Nanobody variants against NH(3)-dependent NAD(+) synthetase

The target is NH(3)-dependent NAD(+) synthetase (nadE) from Coprothermobacter proteolyticus.

Target sequence: MNTAMEETQRIEQFLRKALVSERKHGYLIGVSGGLDSAVVLKLLVQAVGKENVLGLILPDRDTEKKSTTLARSLLEQEKVPYKVISMTPLLRHLGVYKDMPLFLLPTRGLKESIVRRFYNDYTKKLNKPVFFAQWEEPPTQLPYFYEGIAYYRIKHRVRMATLYYYAEKNDYLLVGCTNLSERLIGFYVKYGDDVCDVAPIAHLYKTEVRQLSEYLSVPEDIRNRPPSPDLIPGITDEYSLGINYETLDQILAGLEEGKTAEDLKQLFPADIVELVINQVKFTQKLEGKPYMLKRA

Starting nanobody, numbered sequentially rather than by an antibody scheme: DVQLVESGGGLVQPGGSLRLSCAASGFNFDEYAVGWFRQAPGKEREFIGAIAFSGGSTYYAVSEKGRFTISRDNSKNTLYLQMNSLRPEDTAVYYCAAQEGWYDLEDSSQFRYWGQGTLVTVSS

Computed backbone of the complex, before any changes:
């Protein structure tokens, strides 16, 4: 990565150029209360002005209140107009909450404990973290495994549909907040949070986004939060991955520099290196076009 | 079960002052931007001003600059409107309203919850 100042200037120019090229009036952004959307919001305001940015906060039943509060506070501080659109009625109508009957548990703390117990059981039975196992057929019946996958993924897809509806209503481009770490290991939902018109941080590792957040003066209570999609109680990025971002990004950067698996195994646990390398190779297959016949 | 209830309306002489209150219940008041509108007989509903969910930002209609002050007390779930230097043209029904955002504040259709209104009459 360039210096934070140089990289900010480069991204701002990219954002201004895309707006002109597409003949749009501004940018729509989903603001989660997490690090990545906060960085992108700051970049948008600096690039095109607060009057040309519209924020959406898209909570559902399982969204932590702190996430929504941090998102509101950031948008207010940046003086960006925003709407709060609850996903809960649509998700309830689809029956999503019946597949995971967490509503029977009286507190969020209890919900988190039960969910984490299922994740720990899955990790033990699958002999790898749940994130990496989700694309494999499980060797035995696991309760709620496919329901959990559907539960998690539908929330991103409902959010994507809502974001584009408001983007089109305002003649705005949709900006995405996916970073390079997420792209390389497939830590996104196909046809969900990977869909956008402009992706200003898709070339930056998560740890580089953290560095940029300090330069952009993103509030410390956002910067210090564990990264989380905030879709399932108790599940952060690193809990799902079983790897912290510092380790993940060092392995990914080593691969970018041309280091071999053997080079990386001298620095990191061999099982972690193999897990990451195999996931990067698998993710290259996820580039999401339908299978199509060629014209005869 | 959501309610917004205005109080403090009444008859006041020109040049006088009046403080309106709006008590909220049935929803998470501290997550909403709240504001005041008024409607004089035969006129369209008019935006007065709004205050952000945190109380950290206020926005006033240009016509009301300097005479009216909006405040909120999230511990009491209450919105206030302090009106000073009242004139006969301030005679209207005053409504409190709430939106879950901070968007297009002068457009009454952007507000989800509404009170029933309180009458303010400014008469010599």
């Amino acid at each position: 990565m360039n210096t934070a100042m140089e990289e900010t200037q480069r991204i701002e120019q990219f954002l201004r150029k895309a707006l002109v090229s597409e003949r749009k009036h501004g940018y729509l952004i989903g603001v989660s209360g997490g690090l990545d959307s906060a960085v992108v919001l700051k970049l948008l305001v600096q690039a095109v002005g607060k009057e040309n940015v519209l924020g959406l906060i898209l909570p559902d039943r399982d969204t932590e209140k702190k996430s929504t509060t941090l998102a509101r506070s950031l948008l207010e501080q940046e003086k960006v107009p925003y709407k709060v659109i609850s996903m809960t009625p649509l998700l309830r109508h689809l029956g999503v909450y019946k597949d995971m009957p967490l509503f029977l548990l009286p507190t969020r703390g209890l919900k988190e404990s039960i969910v984490r117990r299922f994740y720990n059981d899955y990790t033990k039975k699958l002999n790898k973290p749940v994130f990496f196992a989700q694309w494999e057929e499980p060797p035995t019946q696991l309760p709620y495994f496919y329901e959990g996958i559907a539960y998690y993924r539908i929330k991103h897809r409902v959010r994507m549909a809502t974001l584009y509806y408001y983007a089109e209503k305002n003649d705005y481009l949709l900006v995405g907040c996916t970073n390079l770490s997420e792209r390389l290991i497939g830590f996104y939902v196909k046809y969900g949070d990977d869909v956008c018109d402009v992706a200003p941080i898709a070339h930056l590792y998560k740890t580089e986004v953290r560095q940029l957040s300090e330069y952009l003066s993103v509030p410390e209570d956002i910067r210090n939060r564990p990264p989380s999609p905030d879709l399932i109680p108790g599940i952060t990025d690193e809990y799902s991955l079983g790897i912290n971002y510092e380790t993940l990004d060092q392995i990914l950067a080593g691969l970018e520099e041309g280091k071999t698996a053997e080079d990386l195994k001298q620095l990191f646990p061999a099982d972690i290196v193999e897990l990451v390398i195999n996931q990067v190779k698998f993710t290259q297959k996820l580039e999401g076009k339908p299978y199509m016949l060629k014209r005869a | 079960d959501v309610q917004l209830v205005e109080s403090g309306g009444g008859l006041v002489q020109p040049g006088g002052s009046l403080r309106l209150s709006c008590a909220a219940s049935g929803f998470n008041f501290d997550e909403y931007a709240v504001g005041w509108f008024r409607q004089a007989p035969g006129k369209e509903r008019e935006f007065i001003g709004a205050i952000a969910f945190s109380g950290g930002s206020t926005y006033y209609a240009v016509s009301e600059k300097g005479r009216f002050t909006i405040s909120r007390d999230n511990s009491k779930n209450t919105l206030y409107l302090q009106m000073n230097s009242l004139r006969p043209e301030d005679t209207a029904v005053y409504y409190c309203a709430a939106q879950e955002g901070w968007y297009d504040l002068e457009d009454s259709s952007q507000f989800r919850y509404w009170g029933q209104g309180t009458l303010v009459t400014v008469s010599s």

All structures and effects described here are computed predictions, and none has been confirmed by experiment.

1. The Gln110→Trp change in the binder is predicted to hurt binding severely. In the starting design, this CDR3 glutamine hydrogen-bonds to target Lys83. Tryptophan is much bulkier and has no side-chain oxygen to accept that bond, which may explain the loss, although the mutant yields no reliable pose to inspect. Gln110 stays.

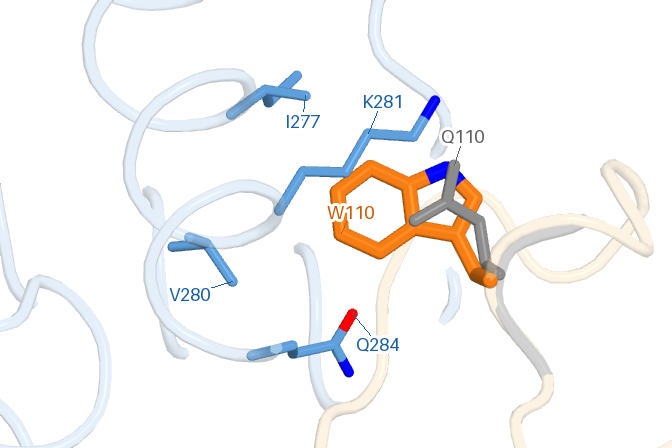
Gln110→Trp, with the old binder overlaid on the new pose, showing the old side chain in gray, the new one in orange and target Ile277, Val280, Lys281 and Gln284 in blue. Dashes in these pictures mark polar contacts in a single prediction; the text counts only contacts that most of the models share.

2. Ser57→Arg, in the binder's CDR2, greatly weakens predicted binding to the target. The serine hydrogen-bonds to target Glu76. Arginine could in principle pair with that carboxylate, but its contacts are unknown, so it is only a guess that the long side chain fails to fit. The starting design remains the best so far.

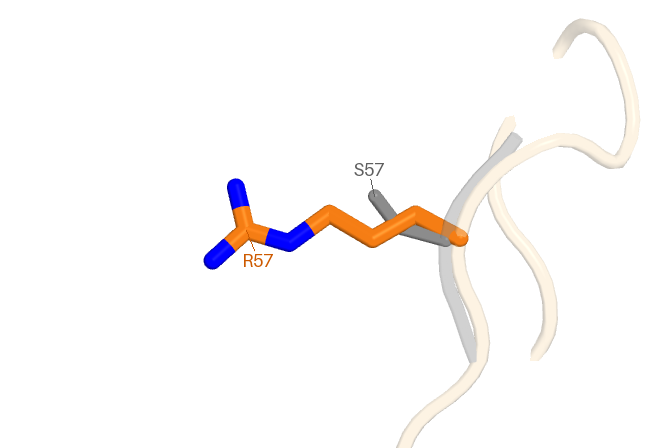
Ser57→Arg, with the old binder overlaid on the new pose and no target residue near enough to draw.

3. The prediction for Trp102→Phe places it far below the best design so far. Trp102, in CDR3, lies against target Tyr82, and the two residues share a backbone hydrogen bond. Phenylalanine could make the same backbone bond, so the larger indole ring probably matters, though the mutant cannot be placed on the target with confidence. Trp102 is retained.

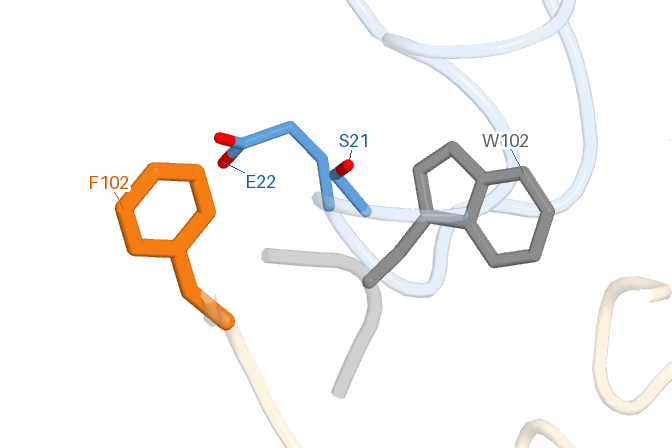
Trp102→Phe, with the old binder superimposed on the new pose and target Ser21 and Glu22 drawn.

4. Under Gln110→Glu, predicted affinity for the target goes up. The hydrogen bond to target Lys83 becomes a salt bridge, and the backbone of binder Gly56 gains a hydrogen bond to target Glu76. Glutamate has nearly the shape of glutamine, so it plausibly adds a complementary charge without needing more room. The mutation is carried forward.

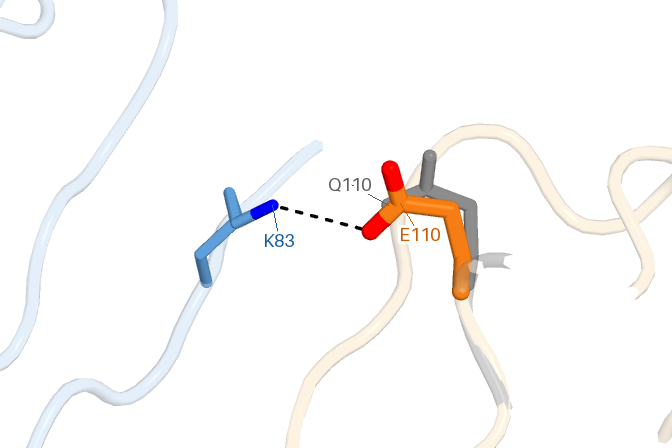
Gln110→Glu, shown with target Lys83.

5. The Gly56→Tyr change seems to hurt modelled binding. In CDR2, the glycine's backbone hydrogen bond to target Glu76 gives way to tyrosine packing against that residue. Glu76 also loses its contact with binder Ala52 and a hydrogen bond from the backbone of binder Ser57. Binder Glu31 gains packing with target Lys65 and a salt bridge to target Arg72, apparently too little to offset the disturbance around Glu76. The mutant is set aside.

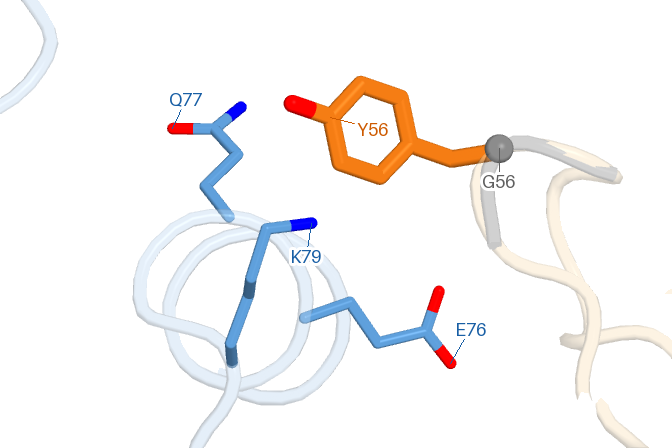
Gly56→Tyr, shown with target Glu76, Gln77 and Lys79.

6. The Tyr103→Leu change is expected to hurt binding badly. This CDR3 tyrosine rests against target Leu54 and Lys83, whereas the leucine mutant has no dependable pose. Leucine is hydrophobic too, which suggests that this surface needs something more, perhaps the reach and flat face of the ring. Tyr103 stays.

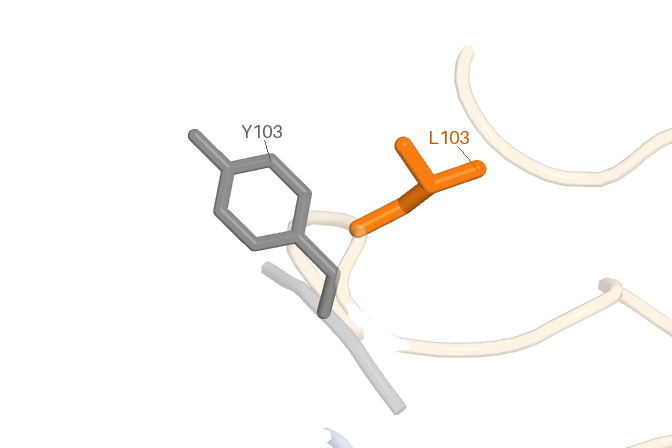
Tyr103→Leu, with the old binder laid over the new pose and no target residue within drawing range.

7. Gly56→Asn, in the binder's CDR2, strengthens predicted binding to the target. Where the glycine backbone bonded to target Glu76, asparagine only grazes that residue, but neighbouring binder Ser57 picks up a hydrogen bond to it. The benefit may therefore be indirect: asparagine tolerates many of the turn conformations that glycine adopts, and could support the loop better than tyrosine does. Asn56 joins Glu110 in the best design so far.

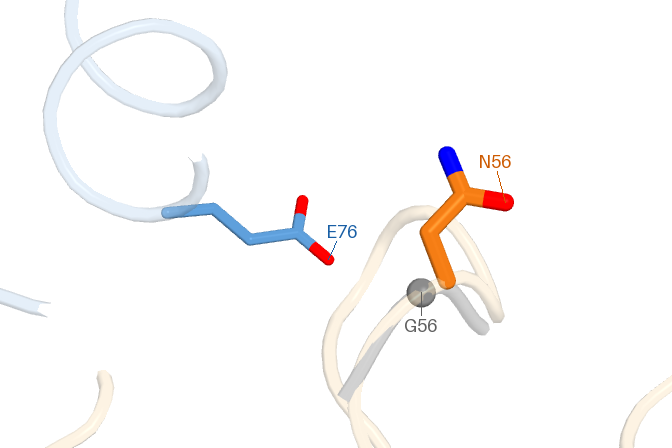
Gly56→Asn, shown with target Glu76.

8. Modelling Glu110→Tyr against the target puts it far below the best design so far. The mutation removes the charge that pairs with target Lys83, and the binder's placement becomes uncertain. Together with the tryptophan result, this suggests that a large aromatic residue is a poor substitute for a flexible, polar partner to the lysine. Glu110 is kept.

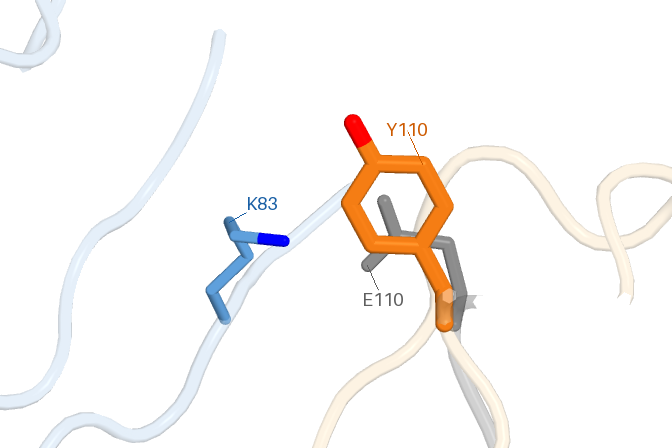
Glu110→Tyr, shown with target Lys83.

9. Under Phe53→Glu, computed affinity for the target drops sharply. The CDR2 phenylalanine covers Arg72, Ser73 and Glu76 on a target helix, and no trustworthy pose emerges for its replacement. Glutamate might have paired with the arginine, but losing the ring and bringing a negative charge near Glu76 probably cost more. The mutation is dropped.

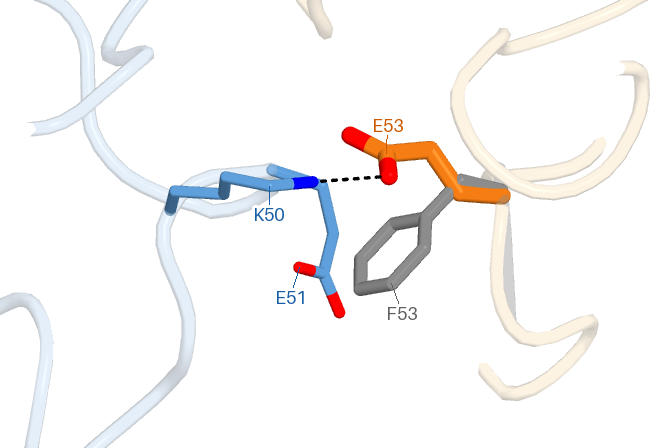
Phe53→Glu, with the old binder overlaid on the new pose and target Lys50 and Glu51 drawn.

10. The Ala52→Ser change seems to help predicted binding. Alanine at this CDR2 position only brushes target Glu76, while serine hydrogen-bonds to it. The added hydroxyl appears to give the carboxylate another donor with very little extra bulk. Ser52 is carried forward with Asn56 and Glu110.

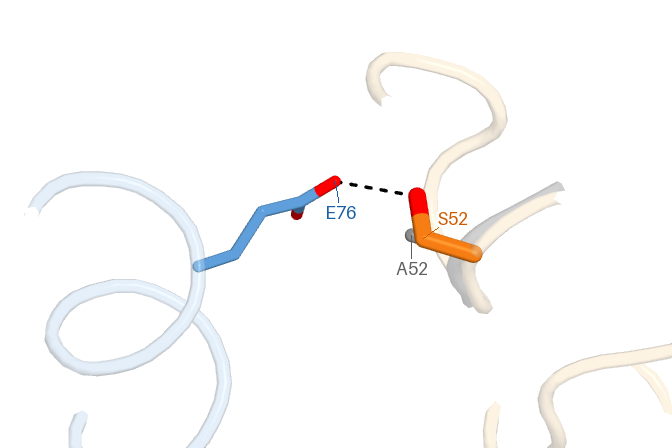
Ala52→Ser, shown with target Glu76.

11. The Phe53→His change is roughly neutral for predicted binding. Histidine preserves the packing against target Arg72 and Glu76 and adds a hydrogen bond to the latter. Meanwhile, binder Glu31 loses its salt bridge to target Lys65 and its backbone hydrogen bond to target Arg72. The gain and losses may cancel, and the best design so far keeps Phe53.

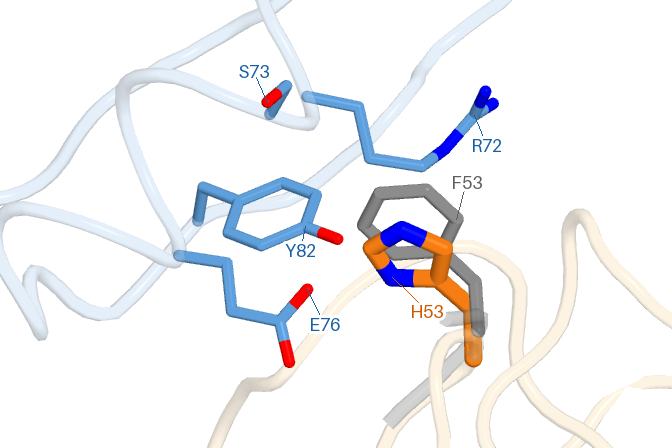
Phe53→His, shown with target Arg72, Ser73, Glu76 and Tyr82.

12. Trp102→Met, in the binder's CDR3, greatly weakens modelled binding to the target. The binder takes a different pose, in which the methionine makes backbone hydrogen bonds with target Ser21 in place of tryptophan's pairing and packing with target Tyr82. As with phenylalanine, a smaller hydrophobic side chain seems unable to anchor the loop at its original site. Trp102 stays.

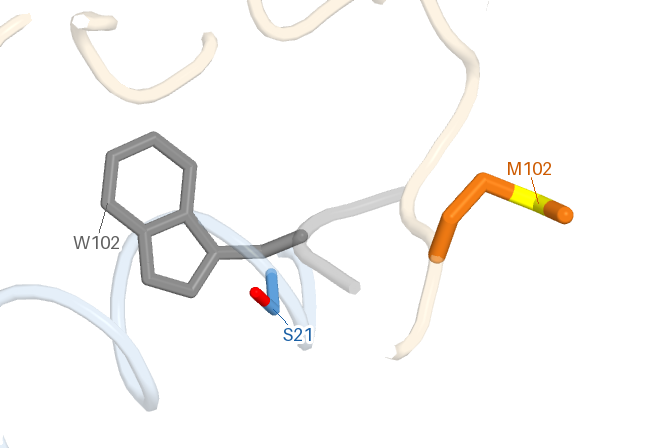
Trp102→Met, with the old binder superimposed on the new pose and target Ser21 drawn.

13. The prediction for Phe53→Tyr places it above the best design so far. Tyrosine still lies against target Arg72 and Glu76 and now also hydrogen-bonds to Glu76. Binder Glu31 loses its backbone bond to target Arg72, as in the histidine mutant, but this time keeps its salt bridge to target Lys65. Adding a donor while preserving the six-membered ring and that salt bridge may be what sets tyrosine apart. Tyr53 is carried forward.

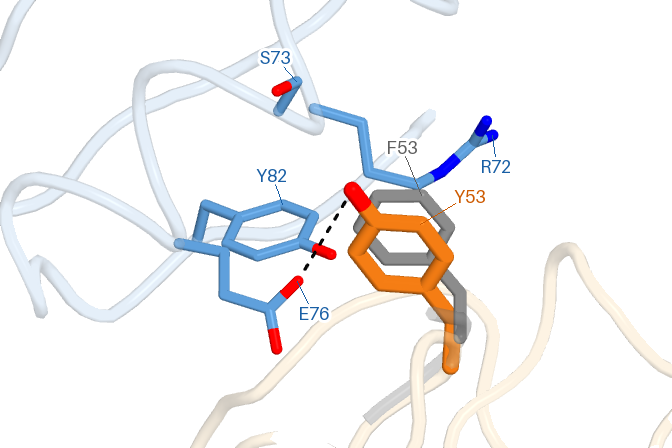
Phe53→Tyr, shown with target Arg72, Ser73, Glu76 and Tyr82.

14. Under Glu100→Ile, expected affinity for the target falls steeply. This CDR3 glutamate forms a salt bridge with target Arg72, and both packs against target Val84 and pairs with its backbone. The isoleucine mutant gives no reliable structure of the complex, but the missing charge is a likely cause. Glu100 is retained.

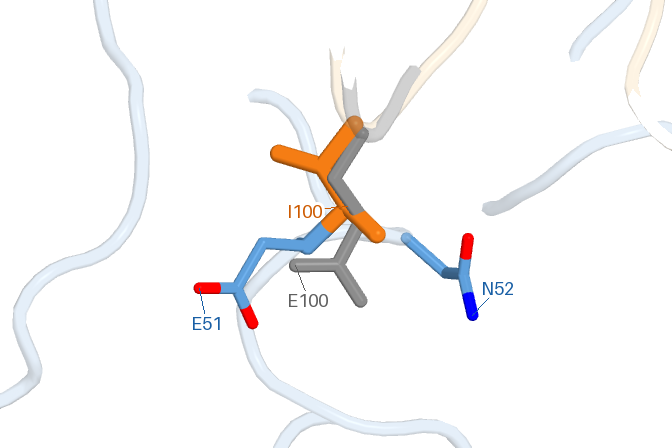
Glu100→Ile, with the old binder laid over the new pose and target Glu51 and Asn52 drawn.

15. The Glu100→Trp change seems to hurt predicted binding a great deal. Tryptophan keeps the backbone bond and packing with target Val84, but the salt bridge to target Arg72 disappears. So do the salt bridge from binder Glu31 to target Lys65 and the hydrogen bond from binder Tyr53 to target Glu76. The Val84 contacts alone appear insufficient, which again points to the charge, though the added bulk may also contribute. The mutant is set aside.

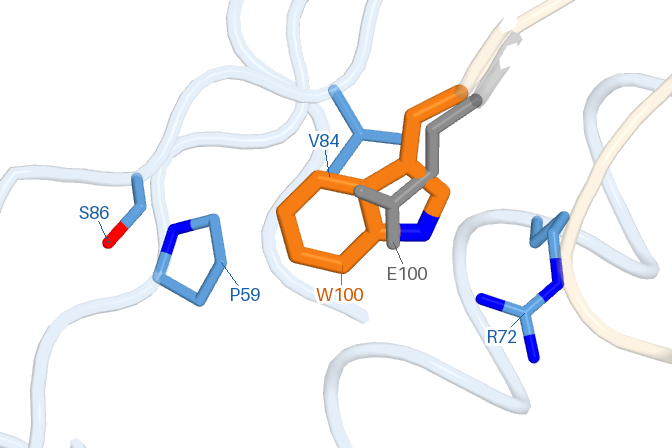
Glu100→Trp, shown with target Pro59, Arg72, Val84 and Ser86.

16. The Glu31→Gln change is about neutral for computed binding. This CDR1 position still packs against target Arg72 but gives up its salt bridge to target Lys65. That charge pair apparently contributes little, so its loss is at best a partial explanation for the Phe53→His and Glu100→Trp results. Glu31 stays.

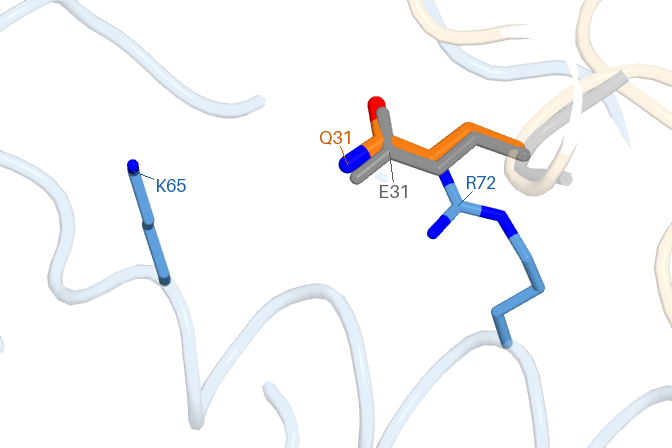
Glu31→Gln, shown with target Lys65 and Arg72.

The best design overall is mutant 13, which carries Ala52→Ser + Phe53→Tyr + Gly56→Asn + Gln110→Glu. Its predicted binding ranks far above that of the starting design, and its interface is modelled with moderate confidence.

Final sequence: DVQLVESGGGLVQPGGSLRLSCAASGFNFDEYAVGWFRQAPGKEREFIGAISYSGNSTYYAVSEKGRFTISRDNSKNTLYLQMNSLRPEDTAVYYCAAQEGWYDLEDSSEFRYWGQGTLVTVSS

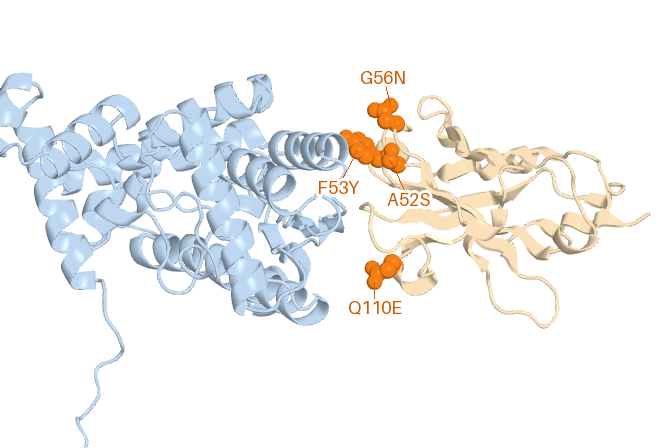
The whole final complex, with the target in pale blue, the binder in pale orange and the side chains that differ from the start as orange spheres.

Against this target, the predictions favor a CDR3 that pairs its backbone with the target strand at Tyr82 and Val84. They favor large aromatic residues in that loop, with Trp102 on target Tyr82 and Tyr103 on target Leu54 and Lys83. They also favor glutamates at binder positions 100 and 110, matched to target Arg72 and Lys83 respectively. The charge at binder position 31 matters less, since glutamine does about as well.

In CDR2, the predictions favor neutral hydrogen-bond donors around target Glu76. Binder Ser52, Ser54 and Tyr53 supply them in the final design, with the tyrosine ring also covering target Arg72. Asparagine is preferred at binder position 56, possibly for its effect on loop shape.

The changes to avoid in the binder, as far as these predictions go, are smaller hydrophobic residues at 102 or 103, hydrophobic or aromatic replacements for the glutamates at 100 and 110, an acid at 53, and bulky side chains such as tyrosine at 56 or arginine at 57.